The target was the DNA/RNA-binding protein Alba, from Nitrososphaerota.

Target sequence: MILELNLSQKHLQSKETKSSKSPEERDVIFVGTKPIMTYVSATLTQLSTRPTVTIKARGKRITQAVDVSQMIVKRMDSVGYVISDVRISSDSLTSQDGKQRNVSTMEIDISKE

Starting antibody Fv, numbered sequentially along each chain: VH: QVQLTESGPGLVAPSQSLSITCTVSGFSLTDNDMHWVRQPPGKGLEWLVVIWSNGNKNYNSALKSRLSISKDNSKSQVFLKMNSLQTDDTAMYYCARELYDGYWGQGTTLTVSS VL: DIELTQSPATLSVTPGDSVSLSCRASQSIELFLHWYQQKSHESPRLLIKYAKFSMSGIPSRFSGSGSGTDFTLSINSVETEDFGMYFCQQMYTPPFTFGGGTKLEIK

Computed backbone of the complex, before any changes:
Amino acid sequence: MILELNLSQKHLQSKETKSSKSPEERDVIFVGTKPIMTYVSATLTQLSTRPTVTIKARGKRITQAVDVSQMIVKRMDSVGYVISDVRISSDSLTSQDGKQRNVSTMEIDISKE
Amino acid sequence: QVQLTESGPGLVAPSQSLSITCTVSGFSLTDNDMHWVRQPPGKGLEWLVVIWSNGNKNYNSALKSRLSISKDNSKSQVFLKMNSLQTDDTAMYYCARELYDGYWGQGTTLTVSS
Amino acid sequence: DIELTQSPATLSVTPGDSVSLSCRASQSIELFLHWYQQKSHESPRLLIKYAKFSMSGIPSRFSGSGSGTDFTLSINSVETEDFGMYFCQQMYTPPFTFGGGTKLEIK
């Protein structure tokens, strides 16, 4: 069950996005199209300074968010980190074609028990 | 409870081959990666090899021509083989699980001497 | 291969002193660095994983810091049981190399 990502932990550099985020949003990891270990590394980095980190995903990225959370717990359960909450919802978004569509969302909190 | 135990021949002559076994309990080799690490007397730790849970392998670059690793999932055993032994292969040999969870065996000593 | 350089090679201190042990990587390993303690005649003991996360049961006087290429293990108020060898190891990419070690010894 160990992901092959541990064999060749090649991490693509993230393209920086220019955004203004509040301090609370810095403990949120949005799962997109990067390699899973990029999100694992980012989550571990934030857990080193934050009591709780939230992993968020929409649509088909929800599977990857679960995978990231499970890899974190496997690596960090010996130091007391657990999934402390899971929230699911549906957002109404405007697609590039101008139509409103509902998209499933998931938020997963990881914190020290 | 997780346990790892190394066993090997203790003393071998130069040019012979080493075969060391790591026997594990309390977890499955199909779910966990296993590593070998050695330590010459009075010296530092040298990582040798990993066998991943799926059976893939990575080797220490300098030693890969002489190393092989295999496992028997049903017997909970991991096997390290090293060919063409020389006196500087004298070391304590450890097996370890995952490396991020802190489970190491007690080690087994190999002395390579005529 | 990623080279880890530990310094100093030897650190002589009196119990009660606070110390810092350095590990420098030849390229960025992000936070994928582990710290081990090894006492005479024992297997290595994992102290800190992923640069900053203390293992359960490790005294709070031990802490880790750094990311990228520069990493530090700090021991606040060294106790007599802390003397021994300390190794860093990178788990960023195989081969998973160790540093050469720092010996912490009584002055």

Every structure and binding outcome described here was computed, not measured.

The first trial, heavy Y100L, brought a large loss in predicted affinity. Heavy Tyr100, in CDR-H3, had rested against target Arg75, and with leucine there the antibody could not be placed reliably. An aromatic ring can lie flat along an arginine, and a smaller, branched side chain was probably a poor substitute.

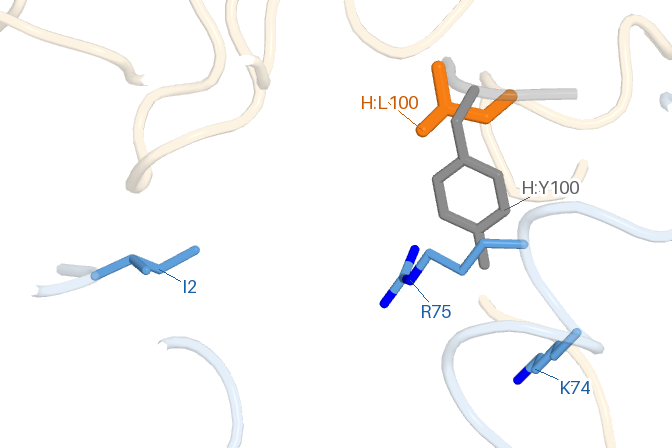
Heavy Y100L beside target Lys74 and Arg75, with the old side chain gray, the new one orange and target residues blue. These views use one predicted model apiece and draw its polar contacts as dashes; the text follows the consensus of the predictions, so the two can differ.

Heavy D33P with light L31A, Y50H and F53L likely disfavored complex formation, and strongly. Light Leu31 had touched target Leu44 and Thr45. Light Tyr50 had met target Leu44 and Met76 and hydrogen-bonded to Arg75, while light Phe53 had covered target Leu44, Leu47, Ser48, Met76 and Tyr81. No dependable pose remained. Shrinking all three plausibly uncovered a hydrophobic patch, though the proline could also have distorted CDR-H1.

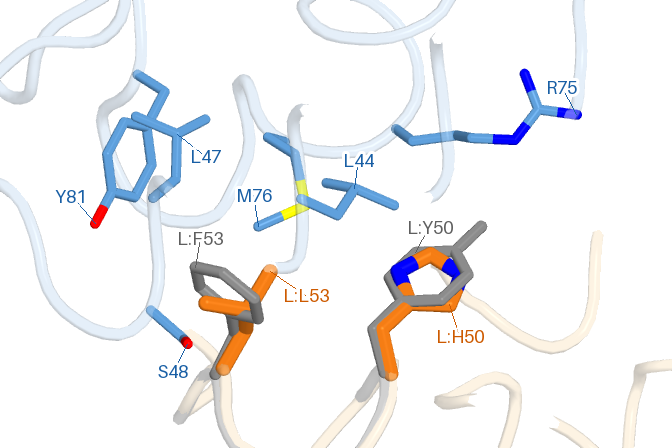
Light F53L and Y50H, laid onto the earlier pose, near target Leu44, Arg75 and Met76.

Evaluated next, light Y92M helped predicted binding and entered the working design. Neither side chain at this CDR-L3 position touched the target consistently. Light Lys49 gained packing against target Met76, but the contacts offered no direct explanation for the improvement.

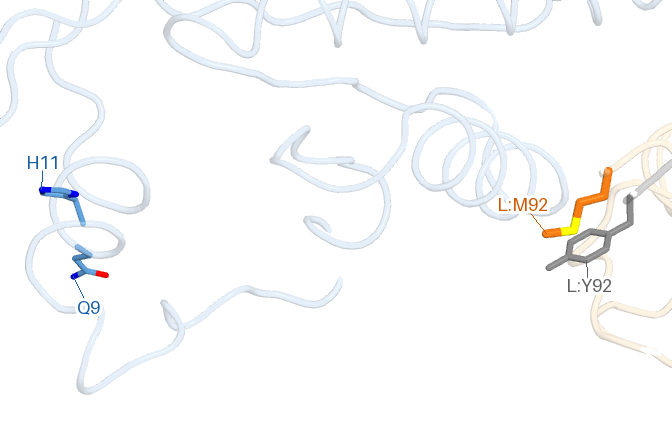
Light Y92M with target Gln9 and His11.

Following heavy Y100S and light S56N, predicted affinity decreased relative to the working design, and neither edit was kept. Heavy Ser100 gave up the tyrosine's packing against target Lys74 and Arg75. In CDR-L2, light Asn56 hydrogen-bonded to the backbone of target Ser78 and leaned on Val79, both of which serine had only grazed. The pose shifted, and light Phe32 left target Met37. As in the first trial, losing the ring was a likely cost.

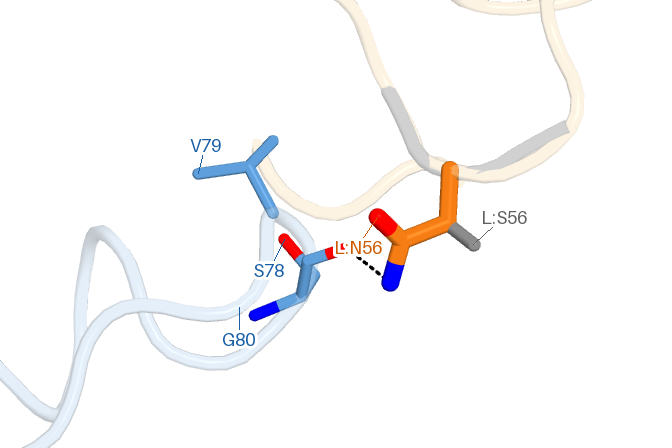
Light S56N near target Ser78, Val79 and Gly80, with the old binder laid onto the new pose.

The model indicated that heavy E98Y weakened the interface, so glutamate stayed. Heavy Glu98, in CDR-H3, had formed a salt bridge with target Lys74, whereas tyrosine found no lasting contact. The backbone hydrogen bond from heavy Asp31 to that lysine also disappeared, suggesting that the negative charge helped hold it in place.

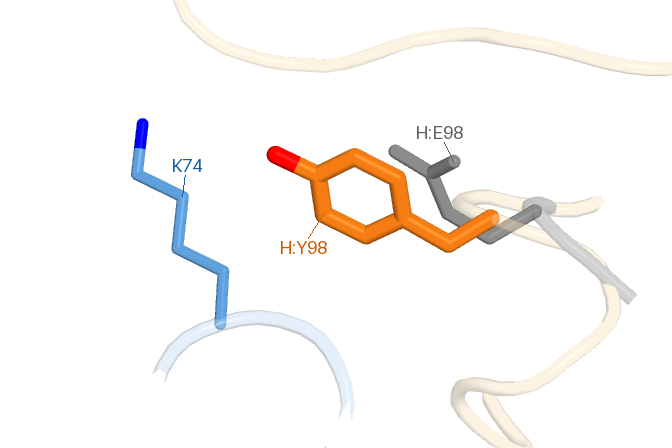
Heavy E98Y beside target Lys74.

The variant with light E30D and S54R came out about level in predicted affinity and was not adopted. In CDR-L1, the shorter light Asp30 kept the hydrogen bond to target Ser41 and added packing there. Light Arg54, like the serine before it, only brushed target Val79, and light Lys49 lost its contact with target Met76. Either acid appeared able to serve target Ser41.

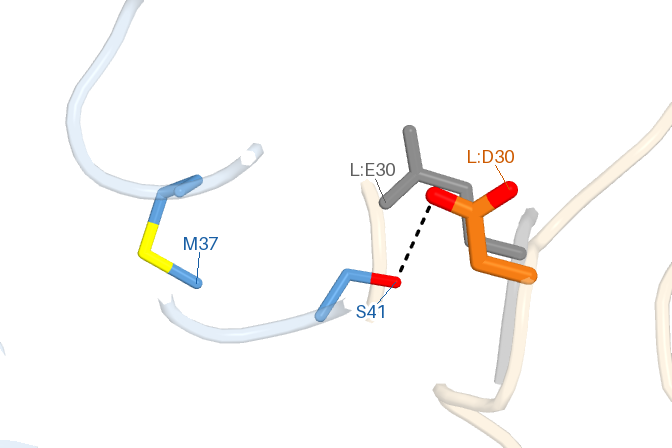
Light E30D with target Met37 and Ser41.

Light S56I with light M91E likely favored complex formation, and both were carried forward. Light Ile56 settled against target Ser78 and Val79 at the end of a helix, where serine had scarcely reached. In CDR-L3, light Glu91 came just within reach of target Arg75, whereas methionine had made no regular contact. Added nonpolar surface and a complementary charge were both plausible contributors, and the trial did not separate them.

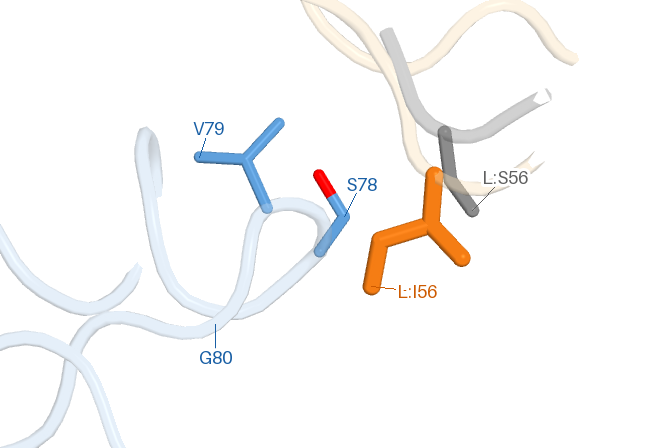
Light S56I beside target Ser78, Val79 and Gly80.

Evaluated together, light E30D, L31N, K49D and F53L badly hurt predicted binding and were dropped. Light Lys49, a framework residue, had hydrogen-bonded to target Ser78 and the Arg75 backbone while lying against Met76 and Val79. Its charge was reversed just as light positions 31 and 53 lost hydrophobic surface facing the target helices, and no credible complex emerged. E30D, tolerated earlier, seemed the least likely cause.

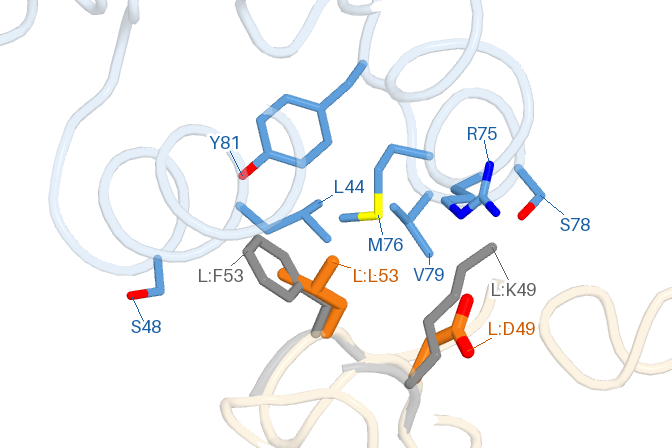
Light F53L and K49D, laid onto the earlier pose, near target Arg75, Met76, Ser78 and Tyr81.

After light K49N and T93S, predicted affinity fell far below that of the working design, which stayed unchanged. Light Thr93 in CDR-L3 had no stable target contact, so suspicion fell on losing the lysine's reach to target Met76, Ser78 and Val79 in this setting. The pose was too uncertain to confirm that, and neither edit was tested alone.

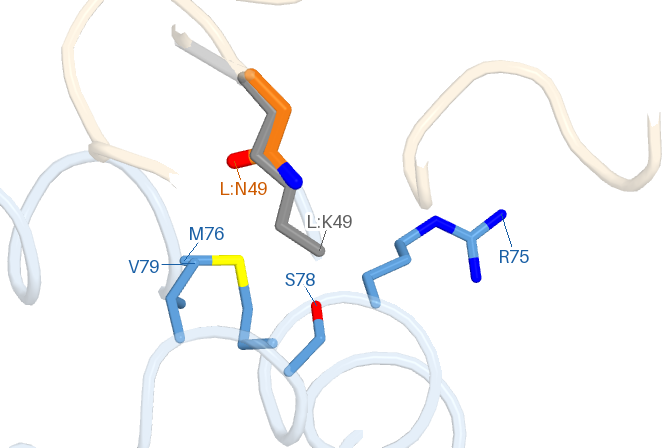
Light K49N, laid onto the earlier pose, with target Arg75, Met76, Ser78 and Val79.

According to the model, heavy W52H and N54G with light K49N and M55L strengthened the interface, and all four joined the working design. Light Asn49 kept only the hydrogen bond to the target Arg75 backbone, but neighboring CDR-L2 engaged more closely. Light Leu55 pressed on target Ser78, which methionine had only skimmed, light Phe53 reached target Val79, and light Ile56 gained a backbone-to-backbone hydrogen bond with target Ser78. The two CDR-H2 positions made no persistent contact before or after. Since K49N also featured in the previous trial, its effect may have depended on its neighbors, with Leu55 a plausible but unproven partner.

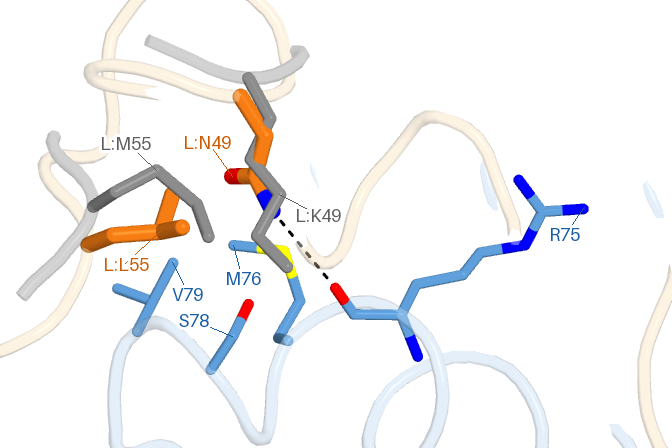
Light K49N and M55L beside target Arg75, Met76, Ser78 and Val79.

Combining heavy Y100K with light F32Y, F53L and L55A produced a large predicted affinity loss, and the set was discarded. The edits removed the ring against target Lys74 and Arg75, altered the one against Met37 and Ser41, and trimmed the side chains over Met76 and Ser78. With no trustworthy pose, blame could not be assigned, although lysine beside two positive target residues was a likely mismatch.

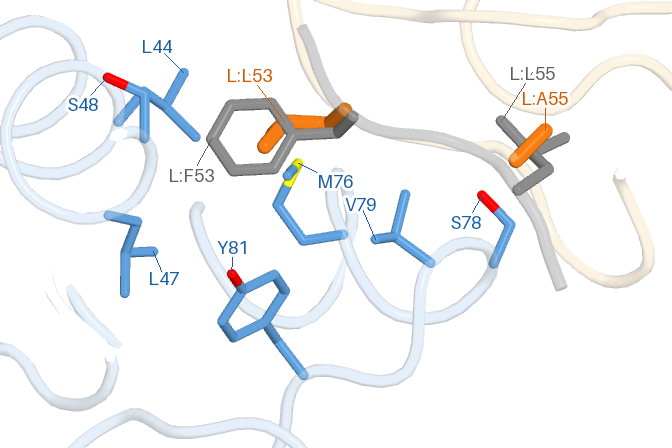
Light F53L and L55A, laid onto the earlier pose, near target Leu47, Met76, Ser78 and Tyr81.

Heavy D31S with light L55S likely disfavored complex formation and was not retained. In CDR-H1, the backbone hydrogen bond to target Lys74 faded to a glancing contact, and light Ser55 only grazed target Ser78 and Val79. A new backbone hydrogen bond from heavy Tyr100 to target Ser78 did not compensate. Losing either the acid near the lysine or the leucine's packing could have been responsible.

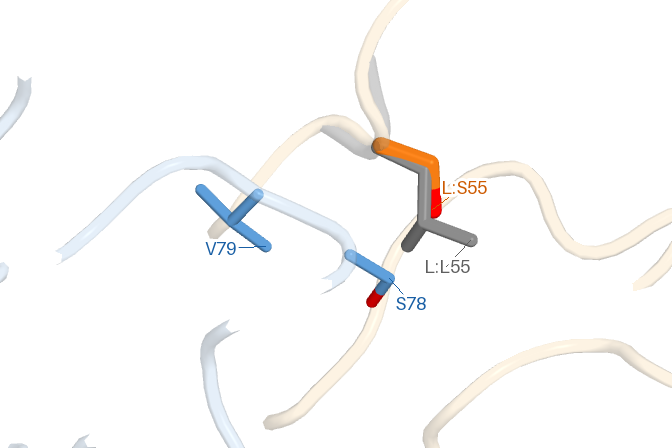
Light L55S with target Ser78 and Val79.

When light F32Y and L55Y were evaluated, they hurt predicted binding severely and were set aside. Light Phe32 had lain against target Met37 and Ser41, and light Leu55 against target Ser78. The variant had no well-defined pose. The added hydroxyl at position 32 may have been hard to bury, or the ring at 55 too bulky.

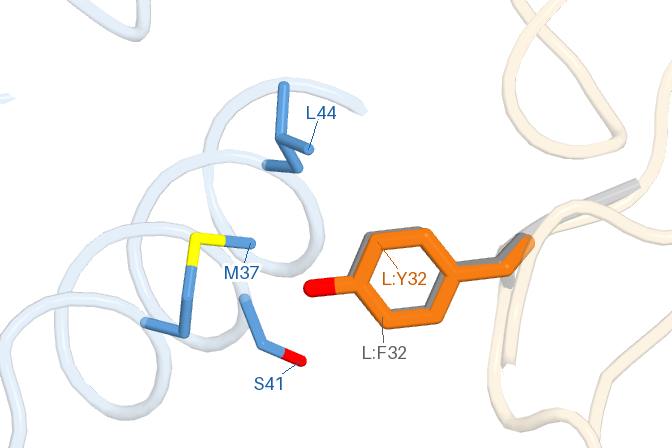
Light F32Y, laid onto the earlier pose, with target Met37, Ser41 and Leu44.

With heavy D31G and light L31F, N49M and F53M, expected affinity dropped steeply, and the working design stood. The new contacts could not be read reliably. Glycine may have loosened the loop at target Lys74, and phenylalanine may have crowded target Leu44 and Thr45. The methionines replaced an amide bonded to the target Arg75 backbone and the ring covering the hydrophobic patch.

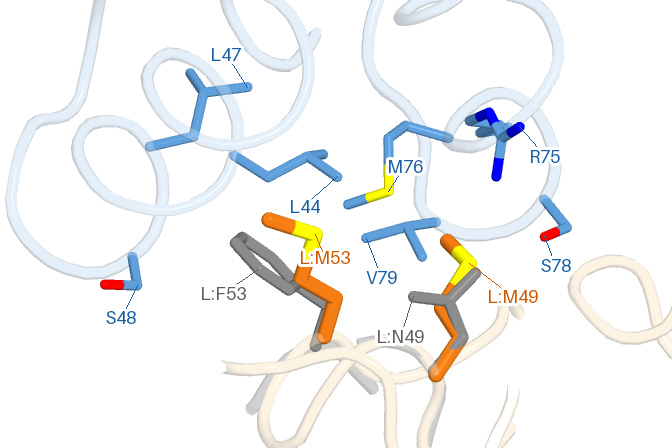
Light F53M and N49M, laid onto the earlier pose, near target Leu47, Arg75, Met76 and Val79.

In the model, heavy E98D with light L31Q, L55W and I56N greatly weakened the interface, and none was kept. No convincing placement was found. The shorter acid might have fallen short of target Lys74, and tryptophan might have overfilled the space by Ser78. Polar amides also replaced nonpolar side chains facing target Leu44 and Val79.

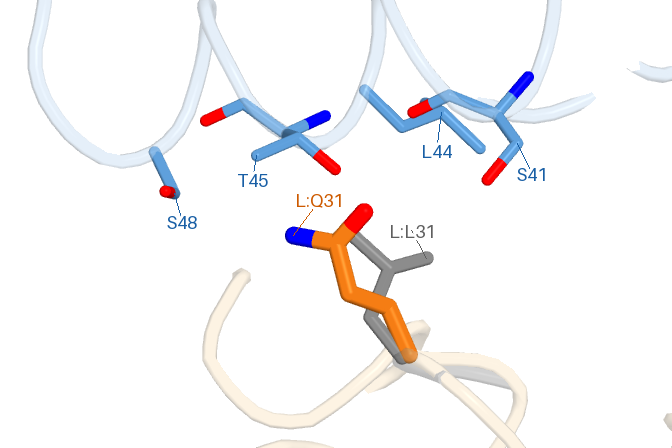
Light L31Q, laid onto the earlier pose, with target Ser41, Leu44, Thr45 and Ser48.

The variant carrying heavy Y100R and light L31Q, N49P and I56V showed a large loss in predicted affinity and was rejected. Its pose was unresolved, so the causes could only be inferred. Arginine put positive charge near target Lys74 and Arg75, and glutamine put polarity against Leu44. Proline could not donate a hydrogen bond to the target Arg75 backbone, and valine offered less surface to Ser78, Val79 and Gly80.

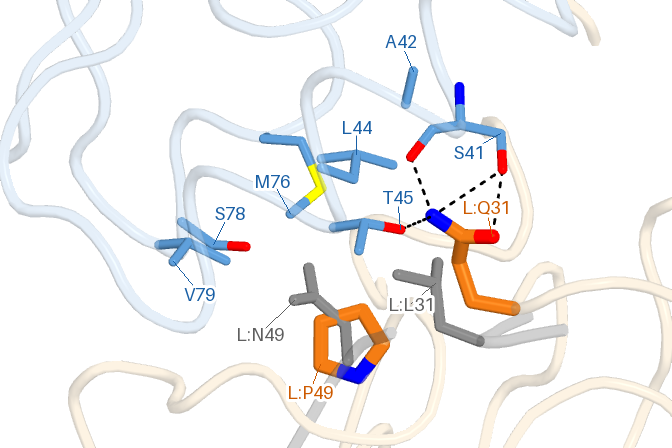
Light L31Q and N49P with target Leu44, Thr45, Met76, Ser78 and Val79.

The best design overall came from the tenth trial: VH: QVQLTESGPGLVAPSQSLSITCTVSGFSLTDNDMHWVRQPPGKGLEWLVVIHSGGNKNYNSALKSRLSISKDNSKSQVFLKMNSLQTDDTAMYYCARELYDGYWGQGTTLTVSS VL: DIELTQSPATLSVTPGDSVSLSCRASQSIELFLHWYQQKSHESPRLLINYAKFSLIGIPSRFSGSGSGTDFTLSINSVETEDFGMYFCQQEMTPPFTFGGGTKLEIK

It carried heavy W52H and N54G and light K49N, M55L, S56I, M91E and Y92M. Its predicted binding was far better than that of the starting design, with a confidently modelled interface. In that complex, light Glu91 formed a salt bridge with target Arg75, and heavy Asn32 hydrogen-bonded to target Lys74.

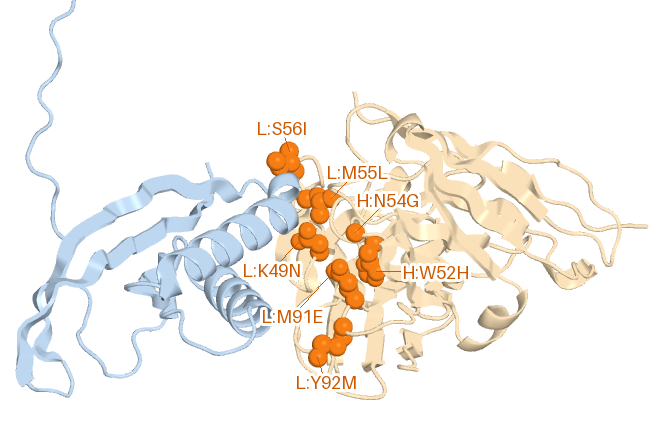
The whole final complex, with the target pale blue, the binder pale orange and side chains that differ from the start as orange spheres.

The predictions favored a binder that met target Lys74 and Arg75 with acids and aromatic rings: glutamates at heavy 98 and light 91, and tyrosines at heavy 100 and light 50, supported by hydrogen bonds from heavy Asp31 and Asn32. Heavy Glu98 and Tyr100 had the clearest evidence, each having been replaced alone. Along the target helix from Met37 to Ser48, the favored designs kept nonpolar light Leu31, Phe32 and Phe53, with an acid at light 30 for target Ser41. Around target Ser78 and Val79, the best combination was aliphatic light Leu55 and Ile56 beside a hydrogen-bond donor at light 49, where asparagine fared well in only one setting. The predictions argued against removing the heavy Tyr100 ring or the heavy Glu98 charge. Less directly, since these edits came in groups, they also argued against positive charge at heavy 100, replacing light Leu31, Phe32 or Phe53, and putting very small or aromatic side chains at light 55.